# Reading a minibinder interface through its mutants

The target is UPF0301 protein HKN24_09475 from an Acidimicrobiales bacterium.

Target sequence: MGRSYAGDLLVSRPDMVDPNFGGTLTFLLEHGDDGAIGIVLNRPSDLAVRDAFPDWAELTPSPRRIFVGGPVQTNAIIALGRNRPDVVPDARFDLPAGLVSVDLDEQAALARGEGLHEVRIFAGYAGWGAGQLEEEMVNDAWWVVPGFVSDVFSESPEMLWTEVLQRNGGDFRWFAHLPQDPSIN

Starting binder: WPYDPDPEKNRRREERFRREAEAQGGVLVSRLLRVKGGKLYMYLIIPPEEDPEEARAFLERLEERLR

Computed backbone of the complex, before any changes:
Amino acid sequence: MGRSYAGDLLVSRPDMVDPNFGGTLTFLLEHGDDGAIGIVLNRPSDLAVRDAFPDWAELTPSPRRIFVGGPVQTNAIIALGRNRPDVVPDARFDLPAGLVSVDLDEQAALARGEGLHEVRIFAGYAGWGAGQLEEEMVNDAWWVVPGFVSDVFSESPEMLWTEVLQRNGGDFRWFAHLPQDPSIN
Amino acid sequence: WPYDPDPEKNRRREERFRREAEAQGGVLVSRLLRVKGGKLYMYLIIPPEEDPEEARAFLERLEERLR
Repeated sequence: MGRSYAGDLLVSRPDMVDPNFGGTLTFLLEHGDDGAIGIVLNRPSDLAVRDAFPDWAELTPSPRRIFVGGPVQTNAIIALGRNRPDVVPDARFDLPAGLVSVDLDEQAALARGEGLHEVRIFAGYAGWGAGQLEEEMVNDAWWVVPGFVSDVFSESPEMLWTEVLQRNGGDFRWFAHLPQDPSIN
Repeated sequence: WPYDPDPEKNRRREERFRREAEAQGGVLVSRLLRVKGGKLYMYLIIPPEEDPEEARAFLERLEERLR
């Protein structure tokens, strides 16, 4: 494998109907010869952070919910954070884009004292075995664009798929003209 | 948008979007895309400052990419 796609977004194609990935953006946390791990960014669940992890609710941007990070190990909790702008980046760094892994067993007050600005909490993740993501990319199964830390903490997850495509320009700009899909009705 | 085998449901959805486009002074551009997994409708509400023919050309390129 040439280079890692860690830090990129996998954008689901408009024709993807898979219930786990239709309409999604997946942020790749790791990508190497042994496979890849990603987190779906735009599927908030019905479980509020204040109910599950109340000490963390004030650090969680809107919507303050546990997000569904993917279909693998849906009981596993993955907390991703970003530091305040004045904090020197730490060398904890299998995580792209300046993300930090957050230990929810620590007190939130301690995390704020260490300079943590925001946290988003995910249940489950997306996984690819060795060679699997590369094969899917050869078959054009995903559109791949650069990801940013702000994507992880988006306050408009319902708009994020469209926003990411628009910012990448070219033909993707036409997605700005999709009708709003109000209700299923 | 998923293709619905009931043609009346597809027609009502398209007509709703067409009215929405006209309310903004624009036009609806639509295409039934024939893609690897089947069919889906794509709709773009094109405002008066944009060119509907360029939008149609984009939908043709998108269909080729999704095939």

Every structure and outcome here comes from a computer prediction, with nothing measured in a lab.

## The last helix and the nearby loop

Does I45V + L66Y improve binding? The binder's strand residue I45 makes a backbone hydrogen bond with target H177 and rests on P179. L66, ending the last helix, lies against target R13, P14, D15 and W143, its backbone bonded to R13.

Prediction: No, it makes binding worse, so the starting design remains the running best. V45 keeps the old contacts. Y66 hydrogen-bonds to target W143 and reaches D140, but gives up P14, D15 and the backbone bond. The ring may fit this spot less well than leucine.

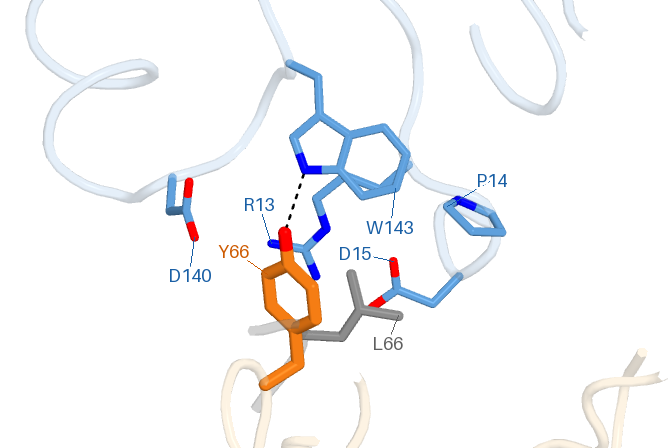
L66Y beside target R13, P14, D15, D140 and W143, with the old side chain gray, the new one orange and target residues blue. Dashes in these pictures mark polar contacts in a single prediction; only those that persist from model to model count as bonds in the text.

In which direction does E20Q + V35T push binding? Binder E20, in the first helix, has no lasting contact, while loop residue V35 touches target D15.

Prediction: Upward, and this mutant becomes the running best. Q20 only grazes target P179 and Q180. T35 adds a hydrogen bond to D15, as does the backbone of binder G37. Threonine is about valine's size but offers the aspartate a hydroxyl, a plausible source of the gain, though Q20 may contribute.

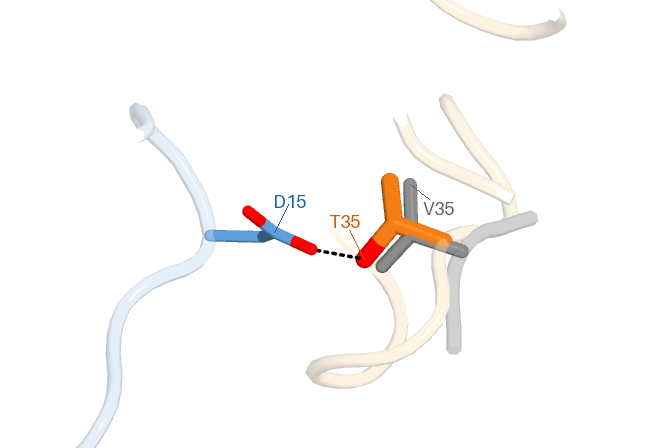
V35T next to target D15.

If we swap in Y43F + L66H, does the binder hold on any differently? Its strand residue Y43 sits on target P179, and L66 covers R13, P14 and D15.

Prediction: Yes, it loses much of its hold. F43 still meets P179, but H66 finds no stable partner and binder T35 comes away from D15. Losing the leucine probably loosens this whole corner.

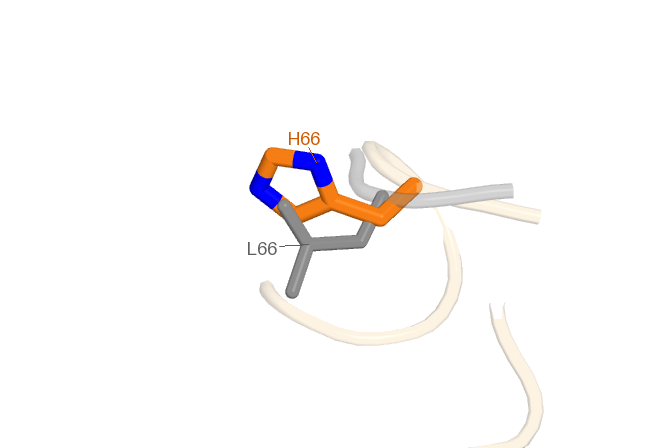
L66H, with the earlier binder overlaid on the new pose and no target residue near enough to draw.

## The binder's strand and its surroundings

Is Y43L + I46T beneficial, detrimental or neutral? Both positions are on the binder's strand, Y43 against target P179 and I46 against W174 and H177.

Prediction: Neutral, and the running best stands. L43 keeps the proline contact, so a ring seems optional there. T46 just brushes W174, and binder M42 leaves target P14. The contacts do not explain why these losses cost so little.

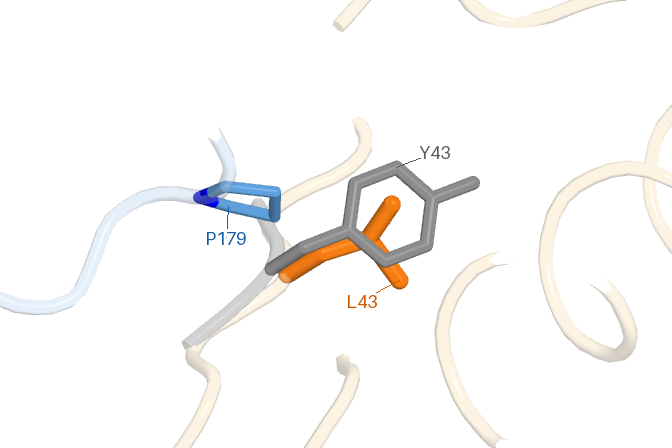
Y43L beside target P179.

Does I45P + E50Q improve binding? Binder I45 supplies the backbone bond to target H177, and loop residue E50 forms a salt bridge with target R173.

Prediction: No, binding gets worse. P45 still touches P179, but the backbone bond disappears; proline has no amide hydrogen to donate and suits strands poorly. Q50 trades the salt bridge for a hydrogen bond to H177. Either loss could matter.

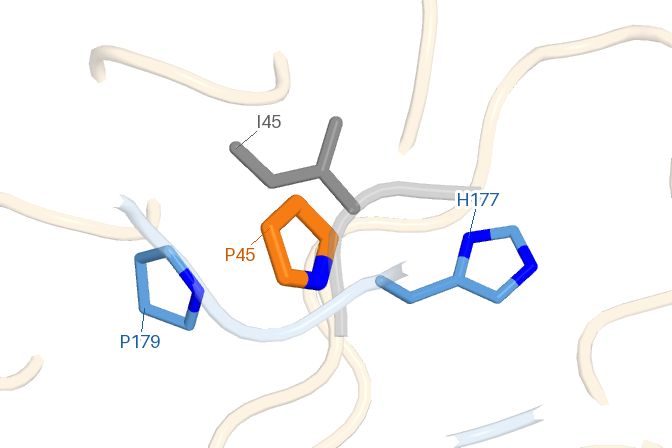
I45P with target H177 and P179.

## Around target R13 and D15

Which way does K36R + L66V push binding? The binder's loop residue K36 sits near the similarly positive target R13, and L66 spans R13, P14 and D15.

Prediction: Downward. R36 gains a salt bridge with target D140 and hydrogen bonds to the backbone of N139 and D140, though it remains close to R13. The shorter V66 holds only R13. The new polar contacts apparently cannot make up for the lost packing.

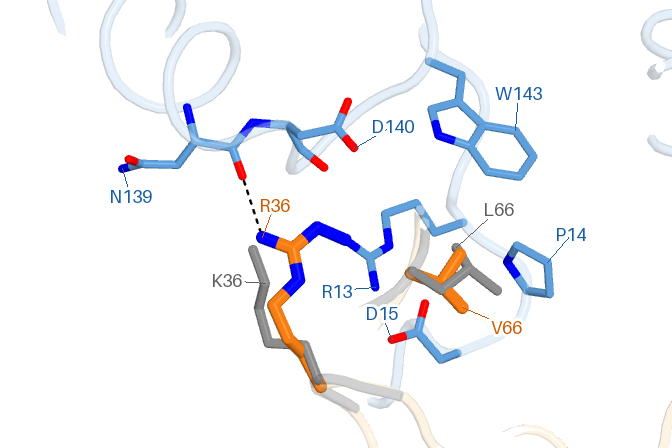
L66V and K36R among target R13, P14, D15, N139, D140 and W143.

With T35A + G37D, does the binder hold on any differently? Both loop residues hydrogen-bond to target D15, T35 while also packing against it and G37 through its backbone.

Prediction: Yes, its hold weakens. A35 cannot make the hydroxyl bond, and binder L66 slips off D15. D37 keeps the backbone bond but puts a negative charge beside the target's aspartate. Lost bonding and repulsion probably both count.

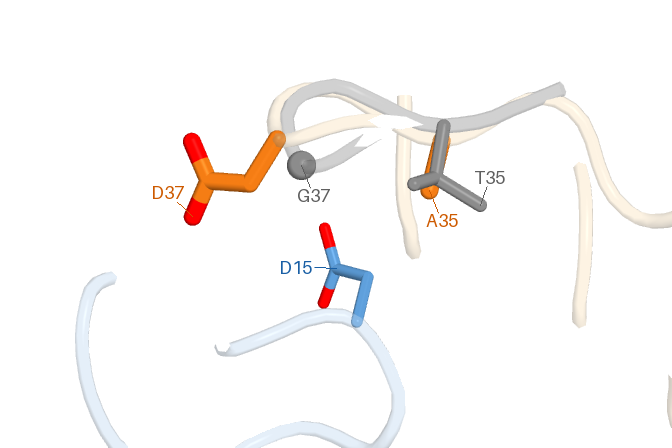
G37D and T35A around target D15.

Which label fits T35H + I45N: beneficial, detrimental or neutral? Binder T35 bonds to target D15, while I45 pairs with the H177 backbone and leans on P179.

Prediction: Strongly detrimental. H35 still bonds to D15, but binder G37 no longer does, and L66 leaves target P14. N45 retains the backbone bond yet loses P179. This suggests that position 45 needs a nonpolar side chain as well, though the bulkier histidine may also disturb the loop.

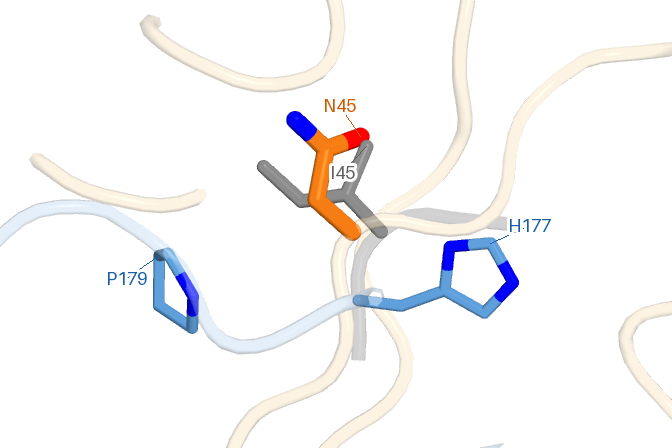
I45N near target H177 and P179.

Does M42F + L66K improve binding? M42, on the binder's strand, touches target P14, which L66 also contacts along with R13 and D15.

Prediction: No, it makes binding far worse. The model cannot place the binder reliably, so there are no new contacts to interpret. A rigid ring might crowd P14, and lysine might repel R13, but both are guesses.

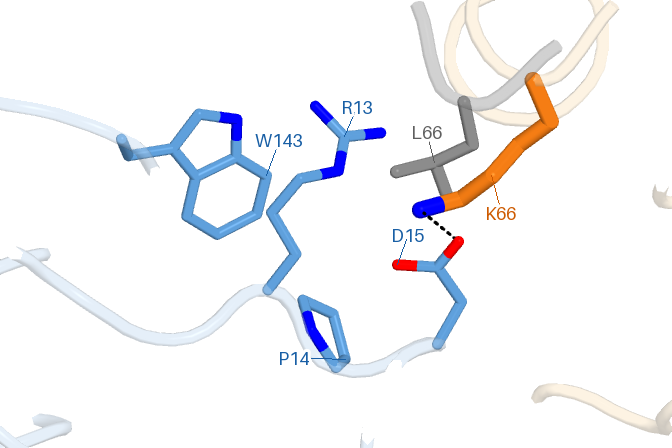
L66K with target R13, P14, D15 and W143.

## The tryptophans W143 and W174

In which direction does Y43H + R65E push binding? Binder Y43 lies on target P179, and R65, in the last helix, lies on target W143.

Prediction: Upward, giving a new running best. H43 preserves the proline contact. E65 stays against W143 and adds a hydrogen bond, as a carboxylate can with an indole NH. Binder K36 also no longer sits close to target R13. These changes could explain the gain, but histidine's share is unknown.

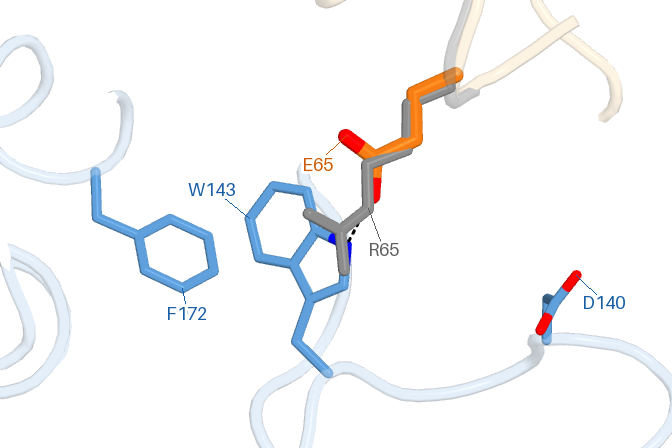
R65E with target D140, W143 and F172.

If we swap in L62N + E65V, does the hold change? In the binder's last helix, L62 nestles against target W143 and F175, and E65 bonds to W143.

Prediction: Yes, the binder holds less well. N62 hardly reaches either ring, and V65 touches W143 without the hydrogen bond. Binder K36 gains a bond to target N139 but is back near R13. A small polar residue at 62 likely leaves the aromatic patch poorly covered.

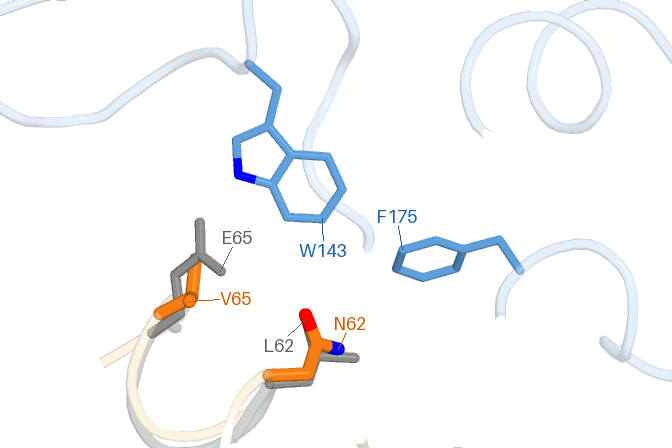
E65V and L62N beside target W143 and F175.

Is E50N + A55F beneficial, detrimental or neutral? In the running best, the binder's loop residue E50 only skims target W174 and H177, while helix residue A55 sits against W174.

Prediction: Detrimental, by a wide margin. N50 has no persistent contact. F55 reaches both W174 and H177, but binder I46 loses W174. The large ring may wedge apart surfaces that fit closely around alanine.

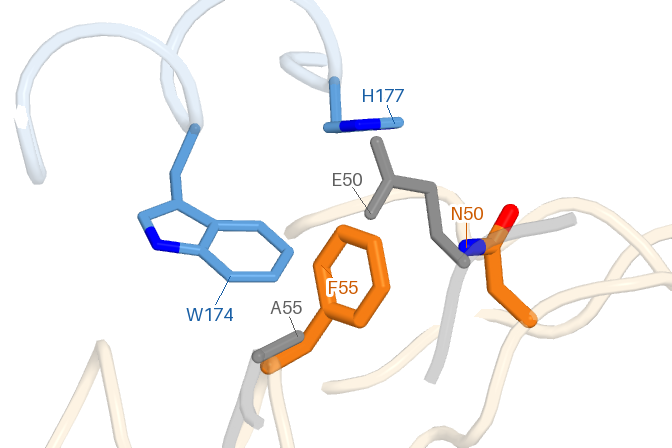
A55F and E50N near target W174 and H177.

Does L44F + E54P improve binding? The binder's strand residue L44 touches target H177 and L178, and helix residue E54 touches W174.

Prediction: No, binding worsens. F44 extends to target W174 and F175, and P54 stays on W174. However, binder L62 loses F175 and E65 no longer packs against W143. The bigger side chain may displace the helix, or proline may distort it.

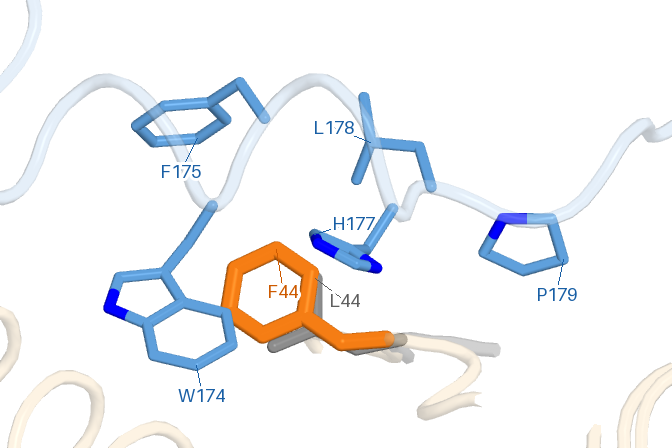
L44F among target W174, F175, H177, L178 and P179.

## From target D15 to P179

Which way does G37N + L44G push binding? The binder's G37 bonds to target D15 through its backbone, and L44 fills the space by H177 and L178.

Prediction: Steeply downward. N37 hydrogen-bonds to D15 and packs against it. G44 loses both of leucine's partners and makes only faint contact with target W174 and F175. Glycine probably leaves a cavity and a floppier strand.

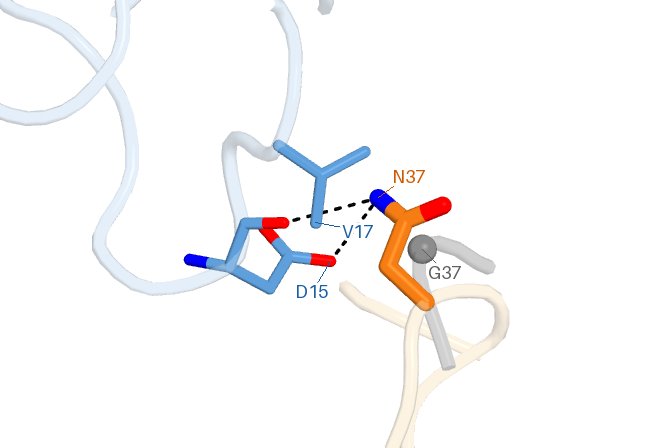
G37N with target D15 and V17.

With P2R + G37N, does the binder hold on any differently? P2, in its opening loop, has no regular target partner, and G37 has its backbone bond to target D15.

Prediction: Yes, it holds on better and becomes the running best. N37 bonds to both the side chain and backbone of D15 and touches target V17. R2 makes no lasting contact, but binder W1 now settles against target P14 and W161, bonding to the P14 backbone. Replacing proline may free the terminus, so either substitution could be helping. The result also points to L44G as the previous mutant's main problem.

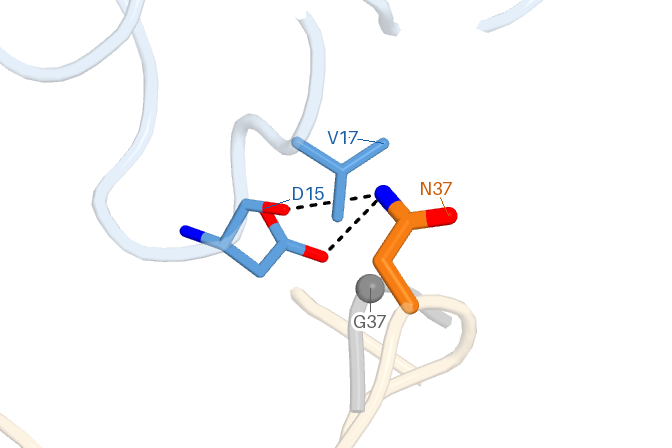
G37N with target D15 and V17.

Which label fits F17Y + L44K: beneficial, detrimental or neutral? F17, in the binder's first helix, rests on target P179 and D181, and L44 meets W174, H177 and L178.

Prediction: Severely detrimental. No trustworthy bound arrangement emerges. Burying lysine's charge in a largely nonpolar site is a likely cause, though tyrosine's added hydroxyl cannot be cleared of blame.

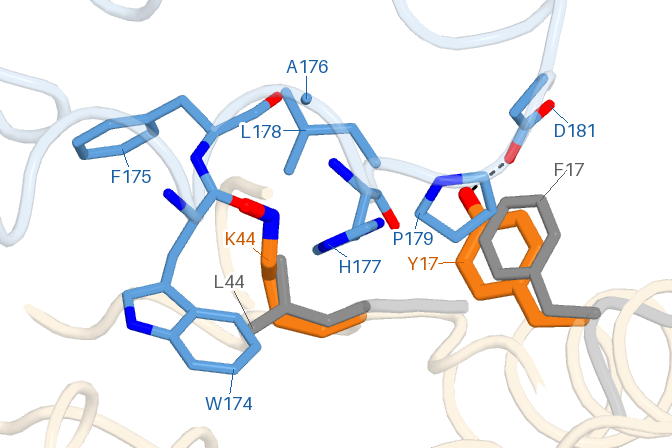
L44K and F17Y along target W174 to P179, and D181.

Does F17R + A55V improve binding? Binder F17 covers target P179 and D181, while A55 fits against W174.

Prediction: No, it makes binding much worse. R17 keeps P179 and hydrogen-bonds to target N185 and the D181 backbone, but binder H43 loses P179. V55 touches W174 while binder I46 loses it, just as with F55. That repetition suggests there is little spare room at 55, although the arginine may hurt too.

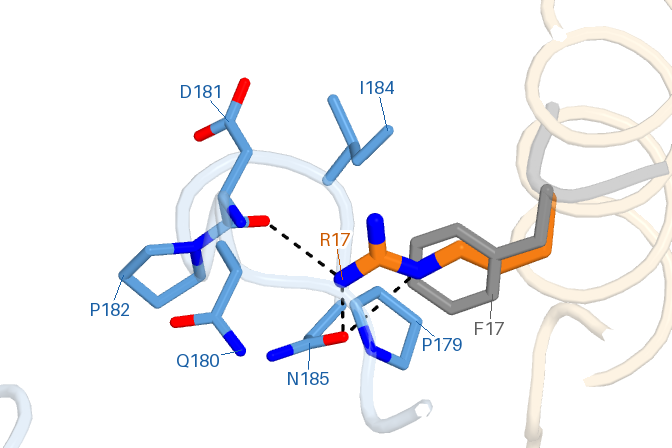
F17R beside target P179 to P182, I184 and N185.

## What this target wants

The best design carries P2R + E20Q + V35T + G37N + Y43H + R65E and is predicted to bind far better than the starting binder, with a confidently modelled interface.

Final binder: WRYDPDPEKNRRREERFRRQAEAQGGVLVSRLLRTKNGKLYMHLIIPPEEDPEEARAFLERLEEELR

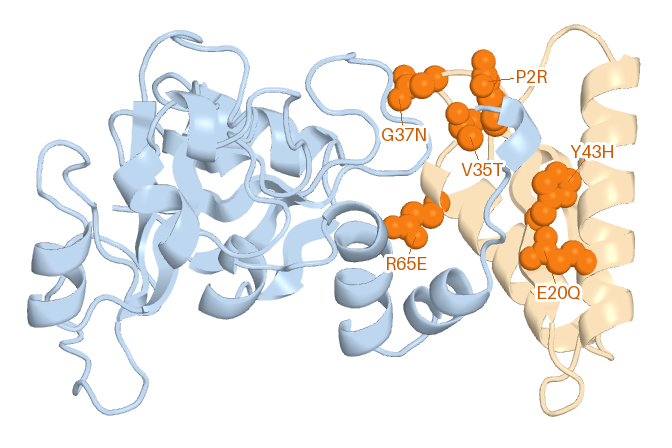
The final complex, with the target pale blue, the binder pale orange and side chains that differ from the start as orange spheres.

Substitutions came in pairs, so these preferences are inferences. The predictions favor a nonpolar center over target W143, W174, F175 and L178, formed by binder M42, L44, F58 and L62, with a small alanine at 55. I45 provides both a backbone bond to target H177 and packing on P179, which F17 also covers. Leucine is favored at 66, against target R13, P14 and D15: every mutant replacing it fares worse. Positions 43 and 46 look more forgiving.

Around this center, the predictions favor neutral hydrogen-bond donors facing target D15, as in T35 and N37, and glutamate at 65 beside W143. In the final model, binder R16 and R61 also form salt bridges with target D181 and D171, and W1 lies on P14 and W161.

The predictions disfavor an acid beside target D15, proline or asparagine at binder position 45, glycine or charge at 44, a small polar residue at 62 and extra bulk at 55. New contacts generally fail to pay off when they come at the expense of the existing close packing.